Target, a LytTR family transcriptional regulator from Bacillota (possibly a single domain of it): MKIEIKIDETAKEPRLIIMTDRITDEVERITRLIGEIGEEPADGETGPPGESAPGFIAGFSEDRAVLLPTADIIRVYSSGGKVYAQTRGGEFTLRLRLYELESRLCGNGEGFVRISNSEIINLNQAESFDLSLAGTIMVMLKNGDAAYVSRRYVSKIKRVLGI

Starting binder, a 124-residue nanobody: QVQLQESGGGLVQAGGSLKLSCTASGLVSSIRKMGWFRQIARKKREFVASILLAIGFPNYLDSVKGRFIISRDDAKNTLYLQMNSLKPEDTAVYYCAAATPSIKFHLRGGYNYWGQGTQVTVSS

Predicted starting complex, target first:
Amino acid sequence: MKIEIKIDETAKEPRLIIMTDRITDEVERITRLIGEIGEEPADGETGPPGESAPGFIAGFSEDRAVLLPTADIIRVYSSGGKVYAQTRGGEFTLRLRLYELESRLCGNGEGFVRISNSEIINLNQAESFDLSLAGTIMVMLKNGDAAYVSRRYVSKIKRVLGI
Amino acid sequence: QVQLQESGGGLVQAGGSLKLSCTASGLVSSIRKMGWFRQIARKKREFVASILLAIGFPNYLDSVKGRFIISRDDAKNTLYLQMNSLKPEDTAVYYCAAATPSIKFHLRGGYNYWGQGTQVTVSS
């Protein structure tokens, strides 16, 4: 891979452009490494409880890769052997397994919680939890969609809500 | 059965800071979330911030995010709102609120108990 830096005095912000005929493992690795730079913890800072720095996850659409701010992610789910992130700006493929995403997203005060073997939701994007259903909890998301907590995860979600 | 008492309001210049407190008493073990709301004259009460008590997860109104910090001292049953970089638009009566368990558990709504309110005035 060749790296070039072009100075454009009219540019309003730095841009990274990867010229490639297809999204290869090399391209994915570069995109993940750039995303990981945004996830470094603040040096020596002790902030208030529950506050976290913004993070990024590499997301992929048919002909581009983008850094997705984790705050924009509504949910992450697996389907058909692939992992997806739903955002306000569209849906993207992720090149991480769901358990790796759980490790990166959950437990850092960012509000992500796993609700099934196949789904993680962002509590910042949730509106309500309906506990009236047998064997599940229905989560209403702010975008109007519903997500369902599988039976195995119901007790975990109850602990999150303190019920 | 839950009583909420706010304190810490007052007059402050723009750019200044205030810390609100809300002490809960009565059947406090039943509370699952607490929050702050504000009301500007002739407007509906507006959500400002909340916290899920079980895991300490906060939520903020977008316009206060980064300036306001909600926190809680479980030992004292006291909720705090640290308000920084205050603007004249933040002038309002601030209310503490608490919610008990519900079959439909709302993250930003569904509060059962309310305090009397404390006035915050931000002068330019």
């Amino acid at each position: 891979m060749k790296i070039e830096i072009k100075i454009d005095e009219t540019a309003k912000e730095p841009r990274l452009i990867i010229m490639t005929d297809r999204i290869t493992d090399e391209v994915e690795r570069i995109t993940r490494l750039i995303g990981e730079i945004g996830e470094e913890p603040a040096d020596g800072e002790t902030g208030p409880p529950g506050e976290s720095a913004p993070g990024f996850i590499a997301g992929f659409s048919e002909d581009r890769a983008v850094l997705l701010p984790t705050a924009d992610i509504i949910r992450v789910y697996s389907s058909g052997g692939k992992v997806y992130a739903q955002t306000r700006g569209g849906e993207f493929t992720l090149r991480l397994r769901l358990y790796e995403l759980e490790s990166r997203l959950c437990g850092n005060g960012e509000g992500f919680v796993r609700i099934s073997n196949s789904e993680i939701i962002n509590l910042n994007q949730a509106e309500s939890f309906d506990l009236s259903l047998a064997g599940t909890i229905m989560v209403m998301l702010k975008n109007g969609d519903a997500a369902y907590v599988s039976r195995r995860y119901v007790s975990k979600i109850k602990r999150v809500l303190g019920i | 059965q839950v009583q909420l008492q706010e304190s810490g309001g007052g007059l402050v210049q723009a750019g200044g800071s205030l810390k609100l407190s809300c002490t809960a008493s009565g059947l406090v073990s039943s509370i699952r979330k607490m929050g702050w709301f504000r009301q500007i004259a002739r407007k509906k009460r507006e959500f400002v911030a909340s916290i899920l008590l079980a895991i300490g997860f906060p939520n903020y109104l977008d316009s206060v995010k980064g300036r306001f910090i909600i926190s809680r001292d479980d030992a004292k049953n006291t909720l705090y709102l640290q308000m920084n970089s205050l603007k004249p638009e933040d002038t309002a009566v601030y209310y503490c609120a608490a919610a008990t368990p519900s079959i439909k558990f709302h993250l930003r709504g569904g509060y059962n108990y309310w305090g009397q309110g404390t006035q915050v005035t931000v002068s330019s």

The site combined a target strand, Glu127 to Asp130, with helical residues including Leu123, Asn124, Val160 and Leu161, and nearby loops. The binder's CDR3 lay along the strand, with CDR1 and CDR2 touching neighbouring surfaces. Numbering is sequential along each chain and follows no antibody scheme. Nothing here was measured; every structure and effect on binding is a prediction.

The starting design served as the current lead. The first round mutated its CDR3 with His106Ser and Leu107Ile. His106 had rested on target Ser128, while Leu107 had contacted target Ala126 and Phe129 and hydrogen-bonded to Glu127, backbone to backbone. With both made, binding was predicted to be poorer. Ile107 kept those contacts and added packing against Glu127, and binder Phe105 reached target Phe129, but Ser106 only grazed the strand. Serine may have been too small.

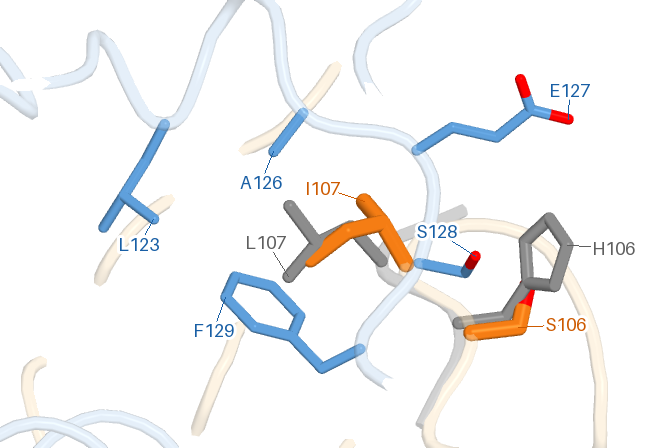
Leu107Ile and His106Ser beside target Ala126 to Phe129, with old side chains gray, new ones orange and target residues blue. The close-ups each come from a single predicted structure, whose polar contacts are dashed; the text counts only contacts that most of the models share.

Round two paired Arg32Leu with Phe105Tyr. Arg32, in CDR1, had hydrogen-bonded to the target's Gly162 backbone and lain against Gly162 and Ile163. Phe105, in CDR3, had touched target Leu161 and shared a backbone hydrogen bond with Phe129. Our model estimated that the pair greatly diminished binding, and it found no reliable pose. Leucine cannot make arginine's side-chain hydrogen bond, and tyrosine may have brought a hydroxyl into greasy surroundings.

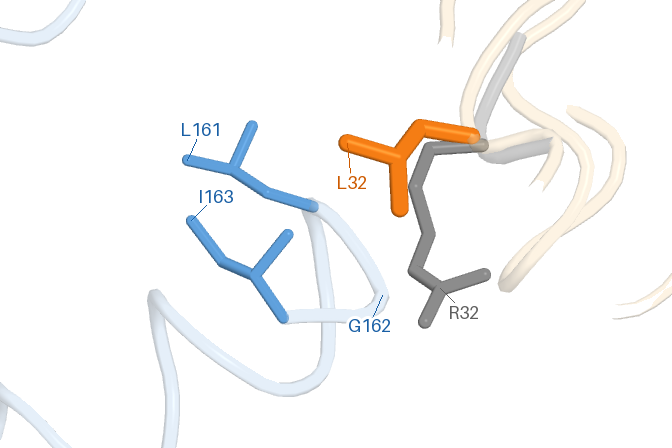
Arg32Leu, overlaid on the earlier pose, near target Leu161, Gly162 and Ile163.

Round three combined Ile103Gly and His106Arg. Ile103, in CDR3, had bonded to target Leu131 through the backbone and leaned on Ser132; His106 had covered target Ser128. The variant was predicted to be much the weaker binder and could not be placed with confidence. Glycine may have removed packing and loosened the loop.

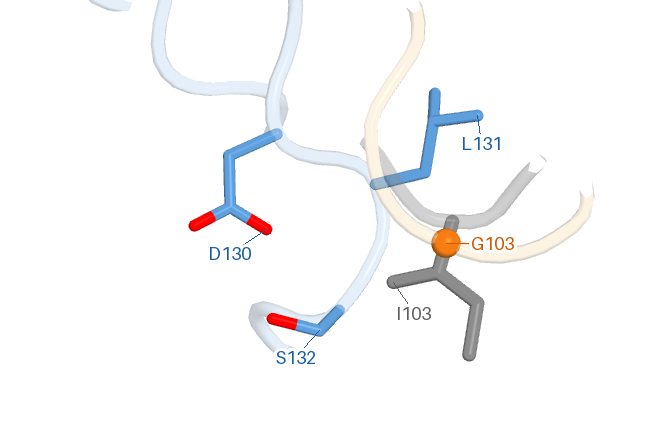
Ile103Gly with target Asp130, Leu131 and Ser132.

Round four made Pro58Thr and Leu107Val. Pro58, in CDR2, had brushed target Asn124, and Leu107 had sat against target Ala126 and Phe129. Together they sharply weakened the predicted interaction, leaving the pose uncertain. Valine might have been too short, or losing proline might have relaxed CDR2.

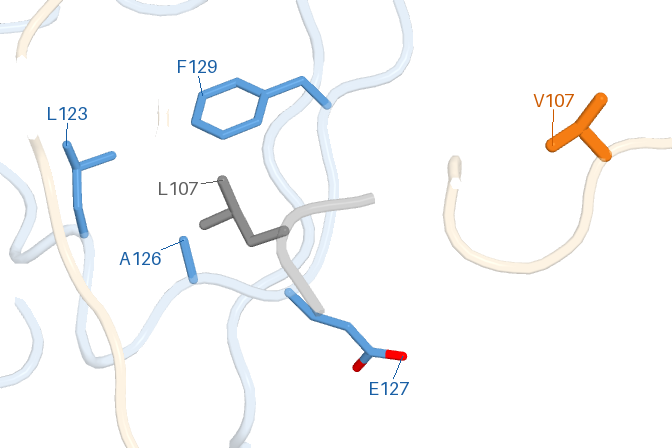
Leu107Val, superimposed on the earlier pose, near target Ala126, Glu127 and Phe129.

Round five joined Phe57Leu to Leu107Glu. Phe57, in CDR2, had spread across target Gly111, Leu123 and Asn124, next to Leu107's contact with Ala126. With these mutations, binding was likely to be far poorer, and no dependable complex emerged. A lost ring and a charge beside target Phe129 were both plausible causes.

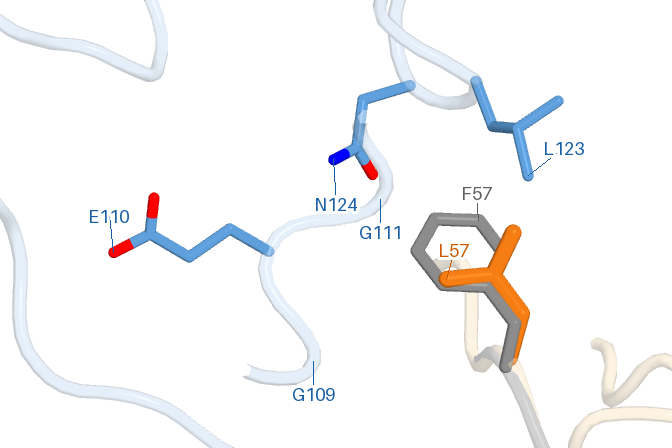
Phe57Leu on the earlier pose, with target Gly111, Leu123 and Asn124.

Round six introduced Asn59Tyr and Leu107Asn. Asn59, in CDR2, had only skimmed target Leu123, whereas Leu107 had supplied nonpolar contact with Ala126 and Phe129. The model estimated a large loss of binding and settled on no clear arrangement. An amide probably suited that patch poorly, though tyrosine's bulk could also have interfered.

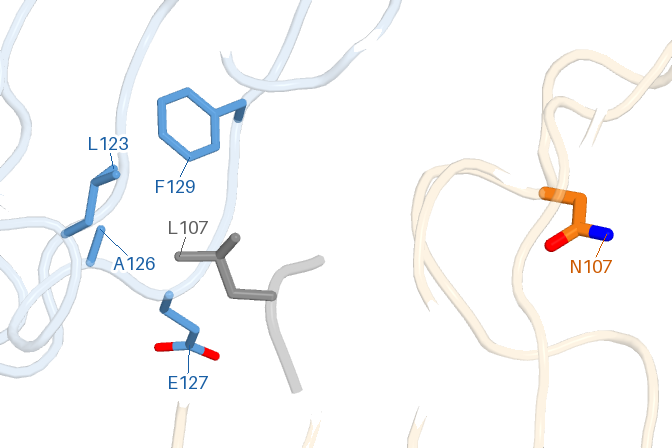
Leu107Asn, overlaid on the earlier pose, beside target Leu123, Ala126 and Phe129.

In round seven, Arg32Phe and Leu107Trp replaced the side chains that had engaged target Gly162 and Ile163, and Ala126 and Phe129, respectively. This variant was the weaker binder in the prediction. Trp107 kept the backbone bond, hydrogen-bonded to the target backbone at Leu123 and Ala126, and packed against Glu127 and Phe129; binder Phe105 also reached Phe129. Phe32, however, made only glancing contact with target Leu161 and Gly162. Losing arginine's hydrogen bond and packing may have outweighed the gains.

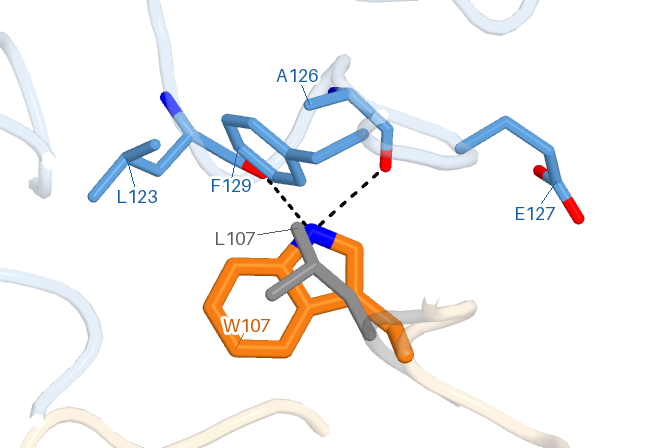
Leu107Trp among target Leu123, Ala126, Glu127 and Phe129.

Round eight brought Gly56Asp and Phe105Ser. Gly56, in CDR2, had made no lasting target contact, while Phe105 had lain against target Leu161. The pair was expected to weaken the interaction severely, and its placement was unresolved. Serine offered Leu161 little nonpolar surface, and aspartate might have strained a turn that needed glycine.

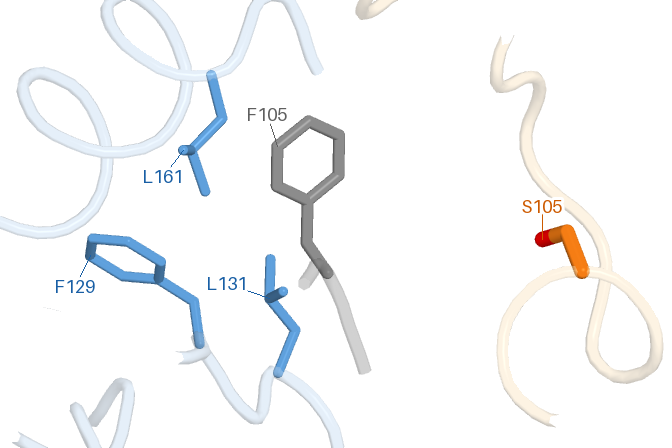
Phe105Ser, set on the earlier pose, near target Phe129, Leu131 and Leu161.

Round nine made Phe57Val and Leu107Arg, altering the residues that had met target Gly111, Leu123 and Asn124, and Ala126 and Phe129, respectively. With both in place, predicted binding was far poorer, with no trustworthy pose. As in round five, a smaller residue at 57 came with a charge at 107, so their effects could not be separated.

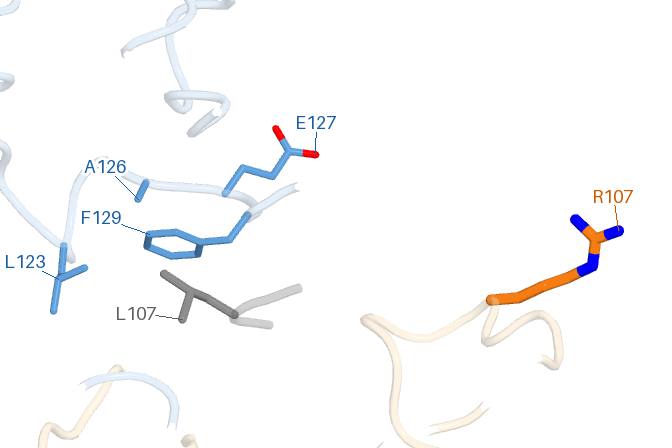
Leu107Arg, superimposed on the earlier pose, beside target Ala126, Glu127 and Phe129.

Round ten combined Ile103Leu and Phe105Val, whose original side chains had touched target Ser132 and Leu161, respectively. Our model estimated that they boosted binding, and the variant became the current lead. Both backbone hydrogen bonds survived, Leu103 added packing against target Leu131, and Val105 still reached Leu161. Leucine's shape may have fitted better, and valine, being branched near the backbone, favors an extended strand. Neither could be credited alone.

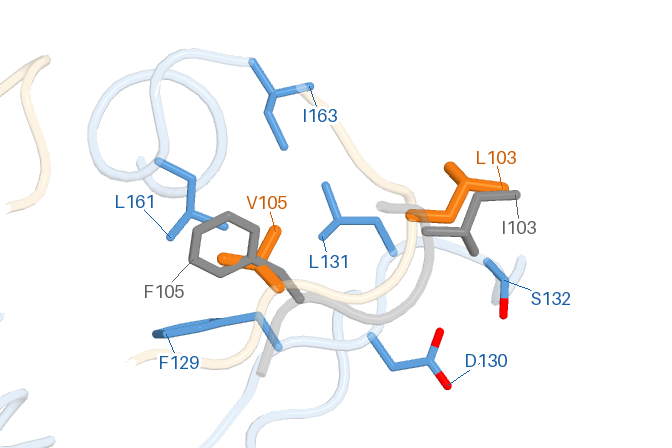
Phe105Val and Ile103Leu with target Phe129, Leu131, Ser132 and Leu161.

Round eleven added Leu107Ile and Tyr111Phe to that lead. Leu107 had contacted target Ala126 and Phe129, while binder Tyr111, also in CDR3, had no persistent target contact. The variant was the stronger predicted binder, and both mutations were carried forward. Ile107 kept the earlier contacts and again added packing against target Glu127. Phe111 stayed off the target, so contacts could not explain any contribution from it. The result suggested that serine had been the liability in round one, although the backgrounds differed.

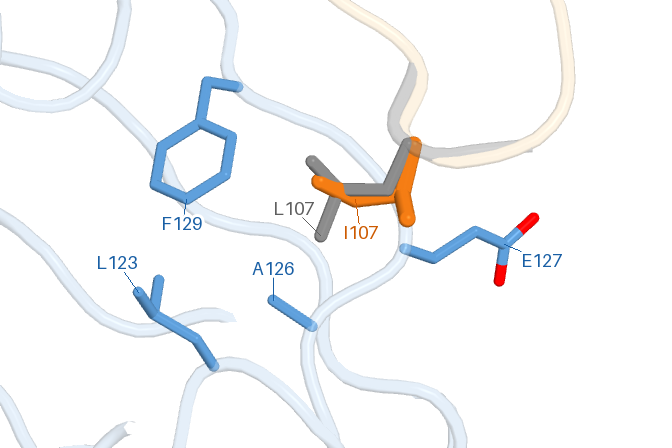
Leu107Ile with target Leu123, Ala126, Glu127 and Phe129.

Round twelve made Ile55Val and Ile107Thr. Ile55, in CDR2, had rested on target Val160, and Ile107 on target Ala126, Glu127 and Phe129. The pair greatly weakened the computed interaction, and no convincing pose remained. Both mutations trimmed nonpolar surface, and threonine's branching was apparently not enough to compensate.

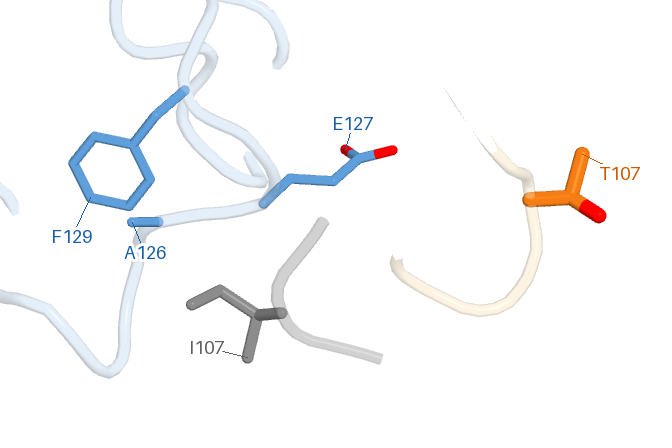
Ile107Thr, overlaid on the earlier pose, near target Ala126, Glu127 and Phe129.

Round thirteen paired Val105Phe with His106Asn, where valine had touched target Leu161 and histidine target Ser128. With these made, binding was likely to be poorer. Phe105 kept the backbone bond and contacted both Phe129 and Leu161, but Asn106 scarcely met Glu127 and Ser128. The ring's extra contact did not secure a gain, and either its bulk or the loss of histidine could have been responsible.

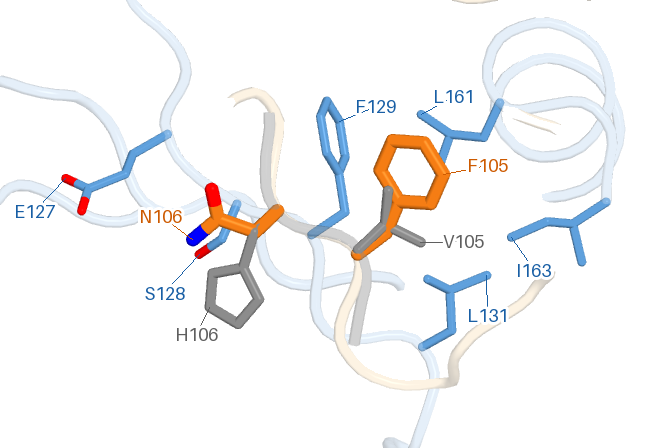
Val105Phe and His106Asn with target Glu127, Ser128, Phe129 and Leu161.

Round fourteen combined Pro58Arg and His106Arg. In the current lead, Pro58 had no steady hold on the target, and His106 lay against target Ser128. The model estimated that binding was essentially unchanged, and the lead was kept. Arg58 brushed target Asn124, and Arg106 grazed Glu127 and Ser128. Histidine's packing thus seemed replaceable here, perhaps because arginine's charge suited nearby Glu127. That pointed toward glycine as the main problem in round three.

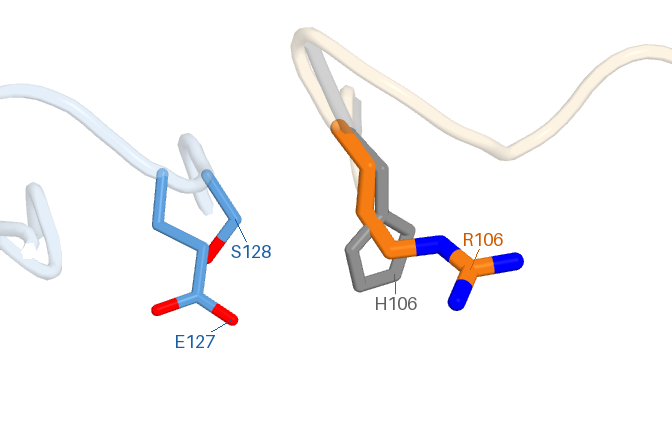
His106Arg beside target Glu127 and Ser128.

Round fifteen made Val28Thr, in CDR1, and Pro58Arg, replacing two residues without stable target contacts. The variant was predicted to be neither stronger nor weaker and was not adopted. Thr28 remained off the target, and Arg58 only skimmed target Pro49 and Asn124. Both positions were probably peripheral.

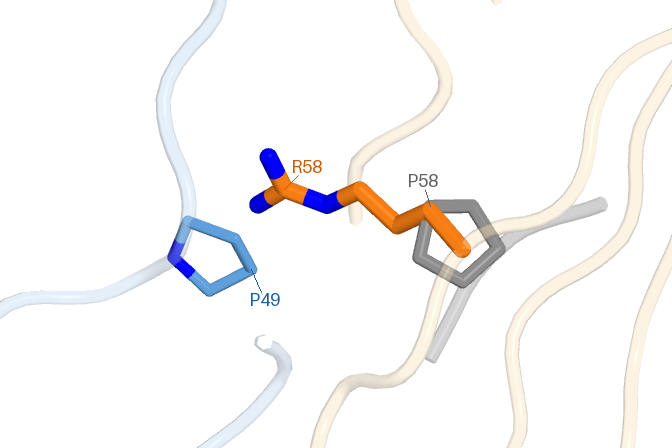
Pro58Arg near target Pro49.

The best design overall came from round eleven and carried Ile103Leu, Phe105Val, Leu107Ile and Tyr111Phe. It was predicted to bind better than the start, with moderate confidence in its interface.

Final sequence: QVQLQESGGGLVQAGGSLKLSCTASGLVSSIRKMGWFRQIARKKREFVASILLAIGFPNYLDSVKGRFIISRDDAKNTLYLQMNSLKPEDTAVYYCAAATPSLKVHIRGGFNYWGQGTQVTVSS

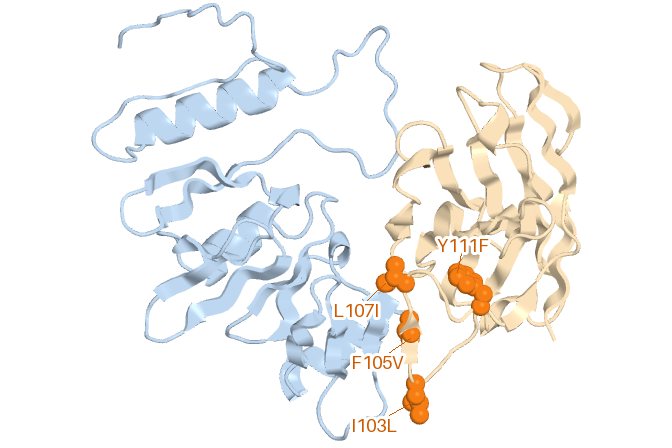
The whole final complex, with the target pale blue, the binder pale orange and side chains that differ from the start as orange spheres.

The predictions favored a CDR3 whose positions 103, 105 and 107 formed backbone hydrogen bonds with target Leu131, Phe129 and Glu127 and carried aliphatic side chains: leucine, valine and isoleucine, respectively. Between them, binder Lys104 lay against target Asp130, and position 106 did best with histidine or arginine. Around this core, they favored retaining binder Arg32 at target Gly162, Ile55 at Val160 and Phe57 at Gly111, Leu123 and Asn124. Framework Ile69 also touched target Pro49, and binder Arg108 remained near the like-charged target Lys142; neither was varied.

The choices to avoid were glycine at 103, serine or tyrosine at 105, serine or asparagine at 106, smaller, polar or charged residues at 107, nonpolar replacements at 32, and smaller side chains at 55 and 57. Because every mutation came with a partner, these preferences remained inferences from predicted pairs.